# Shaping an antibody interface against a metal-transporting ATPase

The surface this antibody Fv covers is a stretch of β-sheet, its adjoining loops and the edge of a helix, on a domain of the cadmium, zinc and cobalt-transporting ATPase from Bacillota. Every structure and every effect on binding described here is predicted by computation, not measured.

Target sequence: MKKRFILEGIECANCAAKMENAINKLDGVKEATVNFMTQKLVIEGEDEKMPIIVQEAEKIVKDIESHVVMKKA

Starting design: VH: EVQLVESGGGLVQPGGSLRLSCAASGFTFSDYDMNWVRQAPGKGLEWVGQIRRETDSYTTHYAESVKGRFTISRDDSKNSLYLQMNSLKTEDTAVYYCARLNRIEESFDYWGQGTTVTVSS VL: DIVMTQTPLSLSVTPGQPASISCKSSQSFVEEYKEGAFNWVLQKPGQSPQRLIYEVSNRSSGVPDRFSGSGSGTDFTLKISRVEAEDVGVYYCMQALESPTFGQGTKLEIK

Folding the sequences together gives this model.
Amino acid sequence: MKKRFILEGIECANCAAKMENAINKLDGVKEATVNFMTQKLVIEGEDEKMPIIVQEAEKIVKDIESHVVMKKA
Amino acid sequence: EVQLVESGGGLVQPGGSLRLSCAASGFTFSDYDMNWVRQAPGKGLEWVGQIRRETDSYTTHYAESVKGRFTISRDDSKNSLYLQMNSLKTEDTAVYYCARLNRIEESFDYWGQGTTVTVSS
Amino acid sequence: DIVMTQTPLSLSVTPGQPASISCKSSQSFVEEYKEGAFNWVLQKPGQSPQRLIYEVSNRSSGVPDRFSGSGSGTDFTLKISRVEAEDVGVYYCMQALESPTFGQGTKLEIK
């Protein structure tokens, strides 16, 4: 399944790349993409693991830029 | 109905300055990132820059060709987007469009009619 | 910057016949290309640009179903099943990932 989010407050293109790379390494993630221009995060992954994937992705986002808010798109 | 109307274009000499405006209506302007895109005579489209919405602290990003010379600003109380162009060059001659970014659809879903800037001696 | 390369740059089509436009993105893109940021823009004669197709294949409101978009990876295609006189104009592909870039444009004319 795919889940879509907006990363409100992201101001650093390098941070966006770091978030994307870290989320792609999560167990059950097939592909994750952060578009810095639109701040859109798309996560494709295993249906049964998606709740955990989303939870871990939010931790990754906060760890890299603590003021960024991950909102459902 | 969403409408974007650019104004302020004209003839300027190289090295001069000009300020463009874009008046928005038919949507909640403060909810949207706004962009400038230009088109030189007989040429294709070139993105100029973006200003993000209030919840993203109005941050700006520019194409390399205009960085340091152009400044994008907005006034949400007036539903207006601005482009301040300084140190103009002949290669800045173009029709300038404002465009609304749809962040979910990752595309410019509405464009203005354009305003013409001519930079020549 | 991601370079978007369109072919052909010019098309002359008899009304009622199909048309096809190809767009290829460069390999210099930092991340794997995300198809969701790929879209098509149409500029009719004397008009401003308008969004035609977004997210590779989704038609914008009011766009006839004779227009279809497809593609993945670096290769994308716009097809018009039966060209009509109102379809004349310049078609641009574009990407909206980091710094948006446009293809060179494909001018469609009626023969």

Numbering runs sequentially along each chain, not by an antibody scheme, and VH and VL mark the binder's residues. The target's strands present Glu8, Glu31, Thr33, Asn35, Gln39 and Lys40, while one of its loops carries Phe36, Met37 and Thr38. Each design makes one substitution in the working design, meaning the best so far.

## CDR-H3 and CDR-H2 over the strands

VH Glu106Asp, in CDR-H3, is computed to be unfavorable. The glutamate hydrogen-bonds to target Asn35 and Thr38 and forms a salt bridge with target Lys40. Aspartate has the same charge but is a methylene shorter, so it may lack the reach. The variant has no reliably modelled pose in which to check this, and the starting design stays.

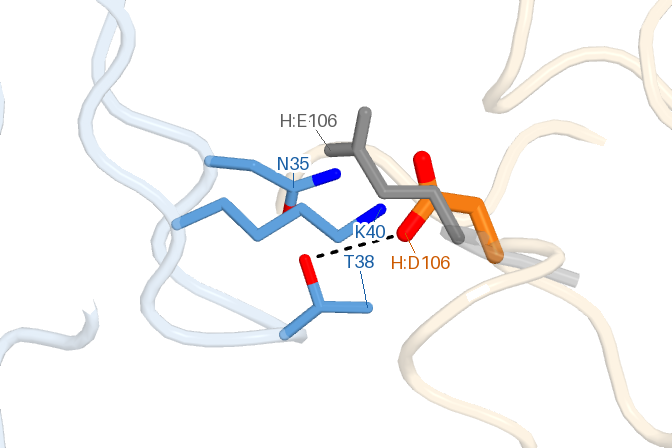
VH Glu106Asp, with the old side chain in gray, the new one in orange, and target Asn35, Thr38 and Lys40 in blue. Only one of the repeated predictions is pictured each time, with dashes for its possible hydrogen bonds; a bond that most other predictions lack is treated as absent in the text.

In CDR-H2, VH Thr55Val is computed to be favorable and enters the working design. Valine replaces threonine's hydroxyl with a methyl group, and either residue only grazes target Glu8. Nearby, VH Arg52 trades a hydrogen bond to the backbone of target Ile10 for one to that of Met37. These contacts do not clearly explain the gain.

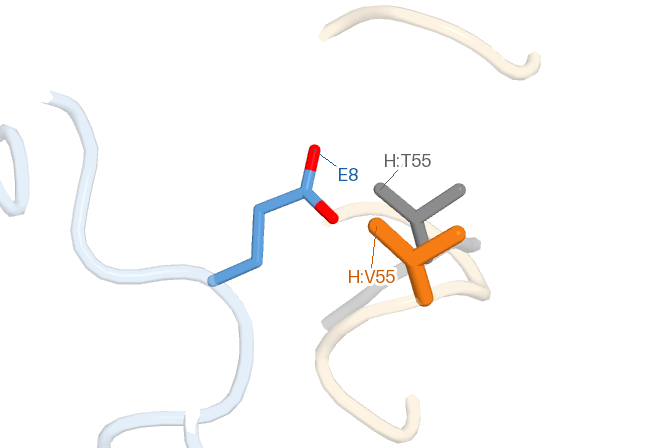
VH Thr55Val beside target Glu8.

## Charged residues of CDR-L1 and CDR-L3

Reversing a charge in CDR-L1 with VL Lys34Asp is computed to be unfavorable. The lysine pairs with target Glu20 on the helix and rests against target Thr33. The new complex cannot be placed with confidence, but an aspartate would plausibly turn that attraction into repulsion. Lysine is kept.

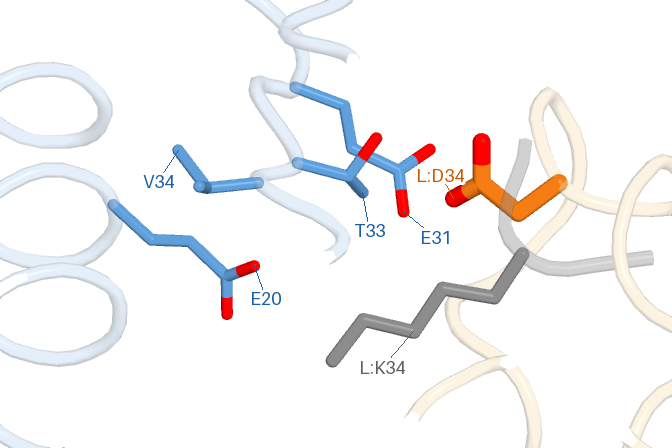
VL Lys34Asp with target Glu20, Glu31, Thr33 and Val34.

A reversal in the other direction, VL Glu98Arg in CDR-L3, is also computed to be unfavorable and is dropped. The glutamate makes only marginal contact with target Met37, and the arginine variant yields no dependable pose, so the cause remains open.

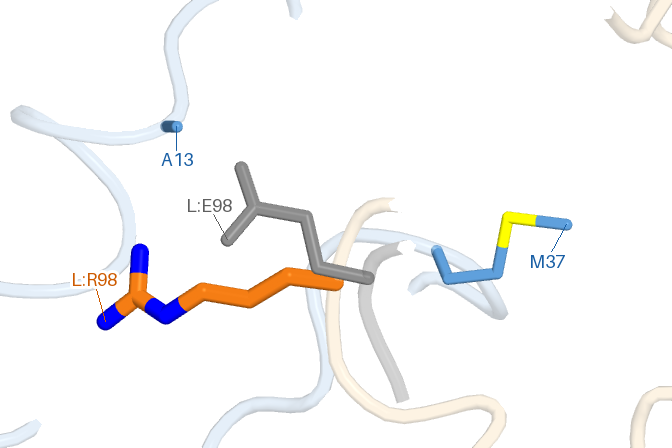
VL Glu98Arg with target Ala13 and Met37.

## The acidic positions of the sheet

VH Arg53Tyr, in CDR-H2, is computed to be unfavorable. Arginine forms a salt bridge with target Glu8, which the neutral tyrosine scarcely reaches. VH Val55 settles against that glutamate, but hydrogen bonds from VH Arg52 to the target Met37 backbone and from VH Asp56 to target Gln39 disappear. The added packing seems a poor exchange for these polar contacts, and arginine stays.

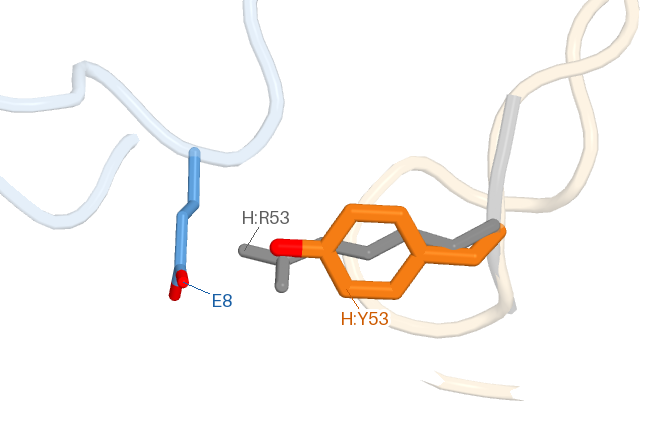
VH Arg53Tyr beside target Glu8.

The CDR-L1 substitution VL Glu31Asn is computed to be favorable and is carried forward. The old glutamate lies against target Glu31 and Thr33, holding its negative charge close to those of target Glu20 and Glu31. The neutral asparagine stays against target Glu31 and hydrogen-bonds to it, so a likely repulsion gives way to an attraction.

That appears to outweigh the loss of VH Phe108's contact with target Met37 and of a backbone hydrogen bond from VL Glu32 to target Glu31. VH Arg52 also switches back from the backbone of target Met37 to that of Ile10.

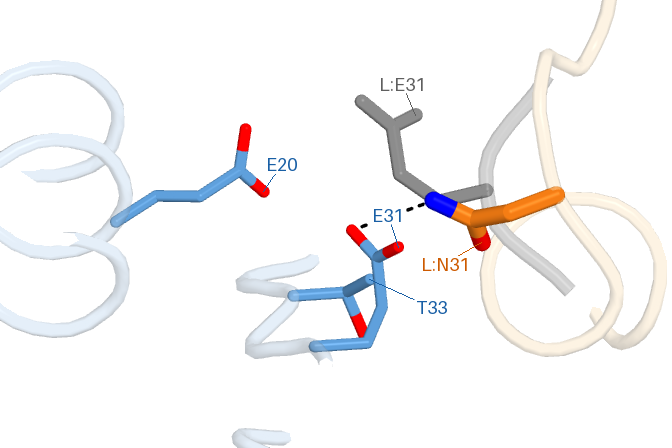
VL Glu31Asn among target Glu20, Glu31 and Thr33.

Two residues along, VL Tyr33Trp is computed to be strongly unfavorable. Tyrosine lies across target Lys2, Glu31, Thr33, Val42 and Glu44 and hydrogen-bonds to the last of these. Tryptophan covers the same residues without that bond. The missing hydroxyl, perhaps with a poorer fit of the larger ring, is the likely cost, and tyrosine remains.

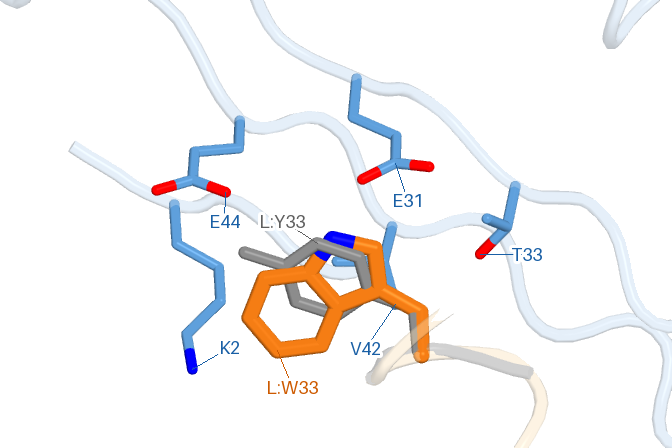
VL Tyr33Trp with target Lys2, Glu31, Thr33, Val42 and Glu44.

## Around target Thr38, Gln39 and Lys40

VH Asp56Leu, in CDR-H2, is computed to be highly unfavorable and is set aside. Aspartate makes hydrogen bonds to the backbone of target Gly9 and to target Gln39. No trustworthy pose emerges for the variant, but a hydrocarbon side chain can make neither bond and might leave those polar groups without a partner.

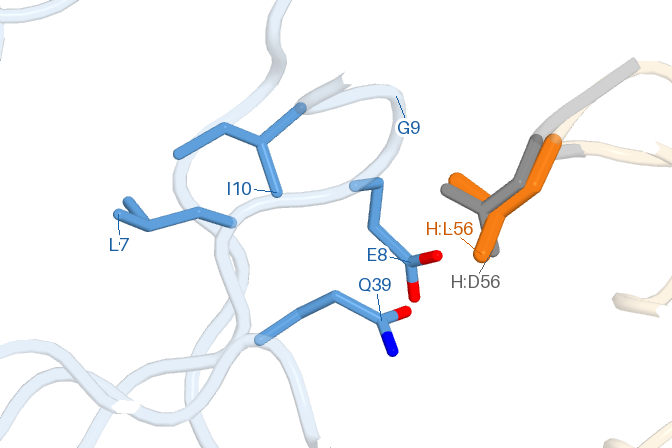
VH Asp56Leu with target Leu7, Glu8, Gly9, Ile10 and Gln39.

Made again, now alongside VH Val55 and VL Asn31, VH Glu106Asp is computed to be strongly unfavorable. This time there is a pose to read. Aspartate keeps the salt bridge to target Lys40 and the contacts with target Thr38, but it no longer hydrogen-bonds to target Asn35 or lies snugly against the lysine.

Elsewhere, VH Leu101 and Phe108 meet target Met37 and VH Arg103 bonds to target Gln39, while VL Tyr33 loses its packing against target Glu44. The gains do not compensate, which suggests that position 106 needs length as well as charge.

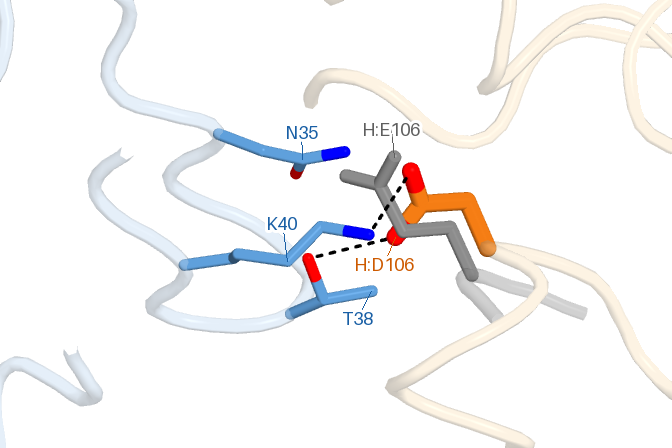
VH Glu106Asp with target Asn35, Thr38 and Lys40.

VH Glu106Gln is likewise computed to be unfavorable by a wide margin. Glutamine has glutamate's length and can form hydrogen bonds, but it offers target Lys40 no opposite charge. Although its pose is uncertain, the result implies that length alone is not enough either. Glutamate is retained.

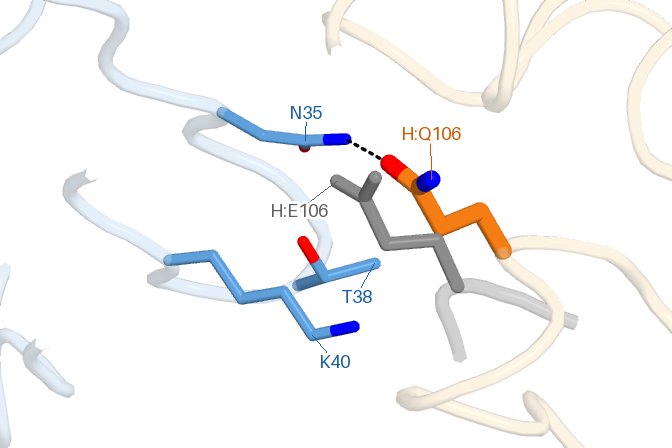
VH Glu106Gln with target Asn35, Thr38 and Lys40.

In CDR-H1, VH Asp33Leu is computed to be favorable and joins the working design. Aspartate only brushes target Gln39, whereas leucine lightly touches target Met37, Thr38 and Gln39. VH Gln50 meanwhile loses its packing against that methionine. Such faint contacts explain little. One possibility is that leucine avoids the cost of drawing an unpaired charge away from water.

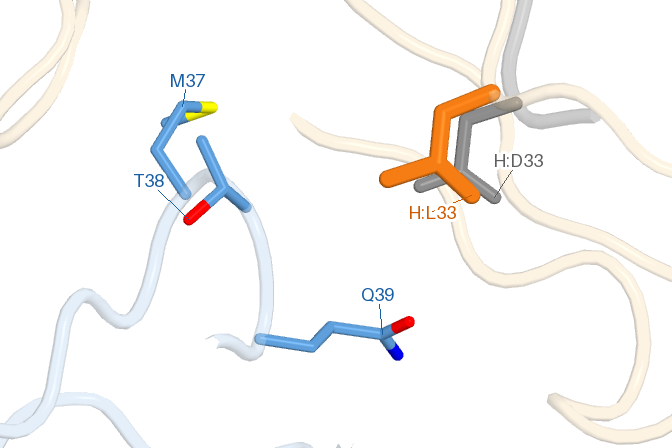
VH Asp33Leu near target Met37, Thr38 and Gln39.

## CDR-L1 and CDR-H3 on the face of the sheet

VL Tyr33Arg is computed to be strongly unfavorable and is not kept. Arginine might seem suited to an acidic neighborhood, yet it forms no salt bridge and retains only tyrosine's contacts with target Glu31 and Thr33. The hydrogen bond to target Glu44 goes, as does a salt bridge between VL Glu32 and target Lys2, although VH Arg103 gains a bond to target Gln39. A flexible chain apparently cannot cover this patch as the ring does.

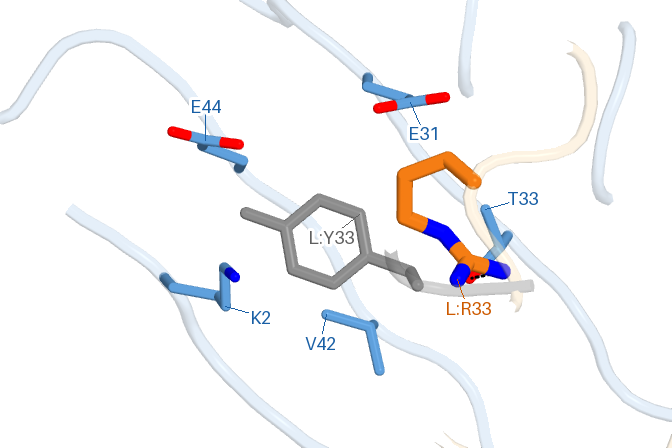
VL Tyr33Arg with target Lys2, Glu31, Thr33, Val42 and Glu44.

Back in CDR-H3, VH Glu106His is computed to be very unfavorable, leaving the working design unchanged. Histidine is bulkier than glutamate and mostly neutral, so it probably cannot link target Asn35, Thr38 and Lys40 in the same way. The modelled complex is too uncertain to show what it does instead.

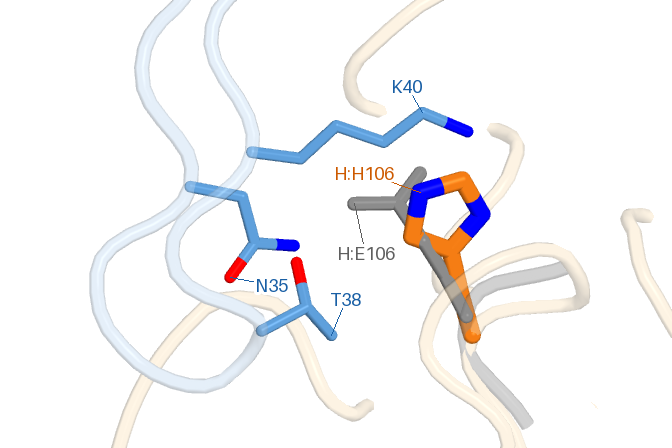
VH Glu106His with target Asn35, Thr38 and Lys40.

## The target's loops

VH Arg52Asn, in CDR-H2, is computed to be unfavorable. Arginine spans the target's loops, hydrogen-bonding to the backbones of Ile10 and Phe36 while lying against Gln39. Asparagine keeps just a glancing contact with target Gln39. Around target Met37, VH Gln50 and His61 gain contact and VL Pro100 loses it. The long reach to the backbone probably accounts for the difference, and arginine stays.

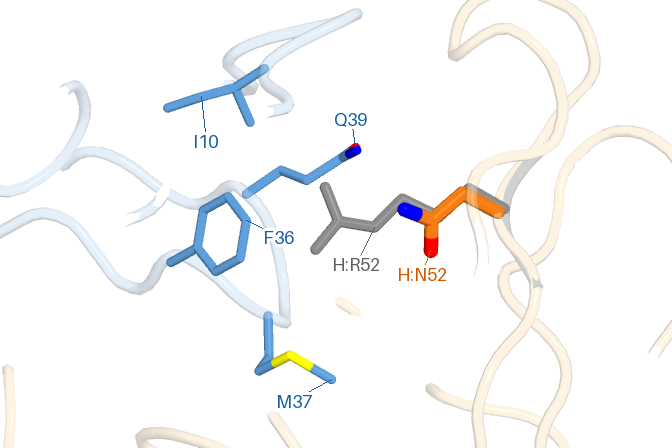
VH Arg52Asn with target Ile10, Phe36, Met37 and Gln39.

Removing a CDR-L3 side chain with VL Glu98Gly is computed to be about neutral, and the working design keeps glutamate. Both residues only skim target Met37. The acid therefore seems to contribute little, and the earlier penalty for arginine more likely reflects its bulk or positive charge than the loss of glutamate.

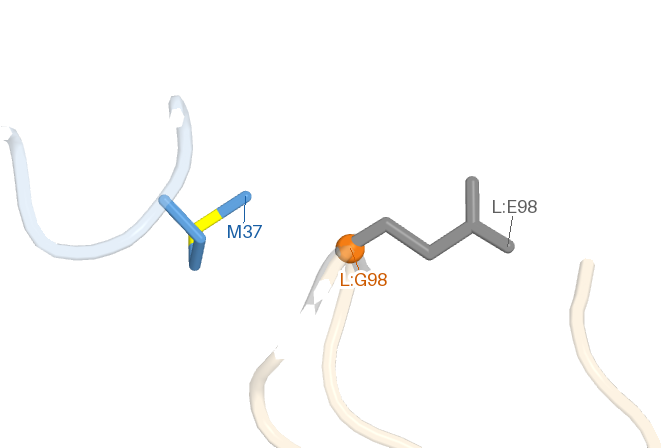
VL Glu98Gly beside target Met37.

## Across the strands, from CDR-H2 to CDR-L1

VL Ala37Tyr, in CDR-L1, is computed to be strongly unfavorable and is discarded. Alanine sits just within reach of target Asn35, which already hydrogen-bonds to VH Glu106 and the backbone of VL Ala96. A large ring may crowd this arrangement, though there is no reliable pose to confirm a clash.

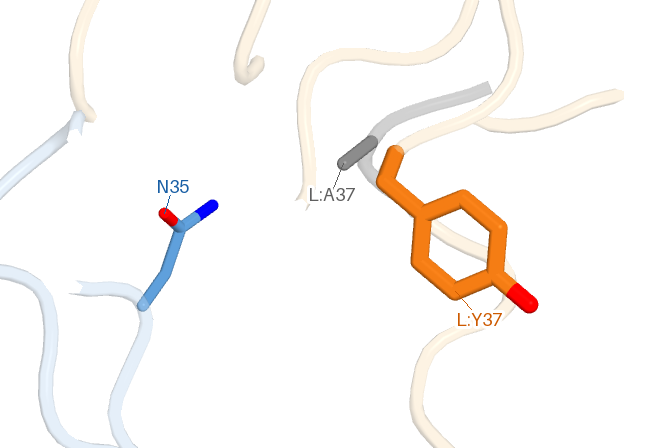
VL Ala37Tyr beside target Asn35.

The design carrying VH Arg53Phe is computed to be highly unfavorable. Phenylalanine gives up the salt bridge to target Glu8 and makes only slight contact with that residue and target Gln39. Together with the tyrosine variant, this points to positive charge as the useful feature at this CDR-H2 position, where arginine remains.

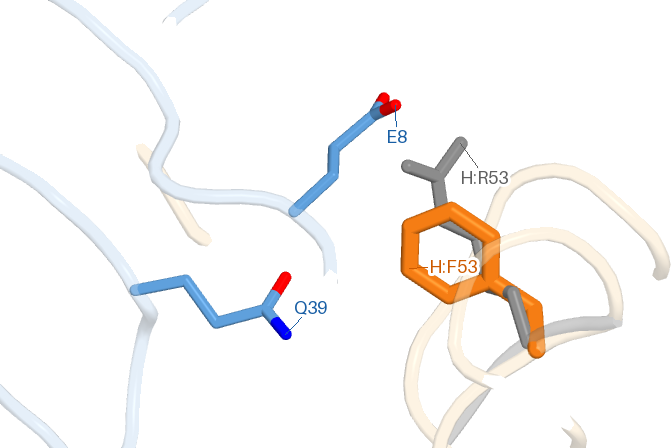
VH Arg53Phe with target Glu8 and Gln39.

VL Tyr33Gly is computed to be unfavorable by a large margin and is not adopted. The ring's broad footprint and its hydrogen bond to target Glu44 shrink to a faint touch on target Thr33. Elsewhere, VH Arg103 bonds to target Gln39 and VH Ile104 meets target Ala73, while VL Pro100 loses contact with target Met37. All three replacements of this tyrosine lack its hydrogen bond, and two also cover less of the sheet, suggesting that both hydroxyl and ring matter.

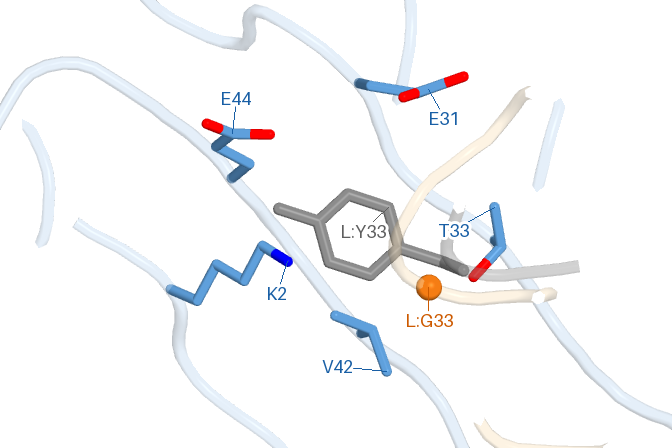
VL Tyr33Gly with target Lys2, Glu31, Thr33, Val42 and Glu44.

## The interface as a whole

The best design of the series carries VH Asp33Leu, VH Thr55Val and VL Glu31Asn. It is computed to be far more favorable than the starting design, and its interface is predicted with confidence.

Final design: VH: EVQLVESGGGLVQPGGSLRLSCAASGFTFSDYLMNWVRQAPGKGLEWVGQIRREVDSYTTHYAESVKGRFTISRDDSKNSLYLQMNSLKTEDTAVYYCARLNRIEESFDYWGQGTTVTVSS VL: DIVMTQTPLSLSVTPGQPASISCKSSQSFVNEYKEGAFNWVLQKPGQSPQRLIYEVSNRSSGVPDRFSGSGSGTDFTLKISRVEAEDVGVYYCMQALESPTFGQGTKLEIK

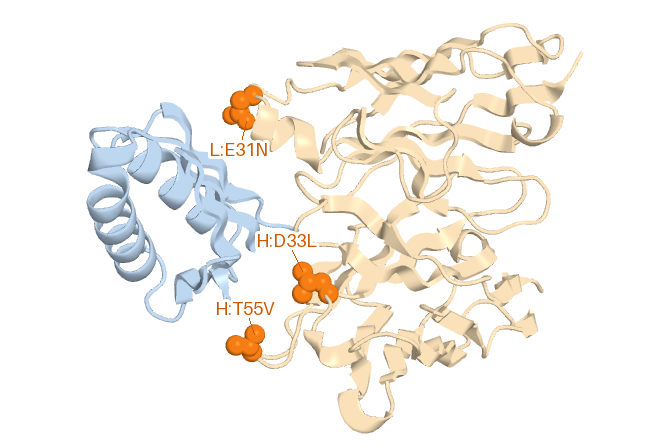
The whole final complex, with the target in pale blue, the binder in pale orange and the side chains that differ from the start as orange spheres.

In VH, the predictions favor polar side chains matched to the target in both charge and reach. These are glutamate at 106 for target Asn35, Thr38 and Lys40, arginine at 52 for the backbone of the target's loops, arginine at 53 for target Glu8, and aspartate at 56 for target Gly9 and Gln39. At the more lightly engaged VH positions 33 and 55, they prefer the nonpolar leucine and valine. VH Trp47 and VL Pro100 flank target Met37 in the model, but no substitution tests them.

In VL, they favor tyrosine at 33 to cover the sheet and bond to target Glu44, lysine at 34 to pair with target Glu20, a neutral hydrogen-bonding residue such as asparagine at 31, and a small side chain at 37.

The predictions argue against acids at VL 31 or 34, near the target's glutamates, and against arginine at VL 98 or a large ring at VL 37. They also disfavor shortening or neutralizing VH Glu106, and trading an established salt bridge or hydrogen bond for aromatic or nonpolar bulk.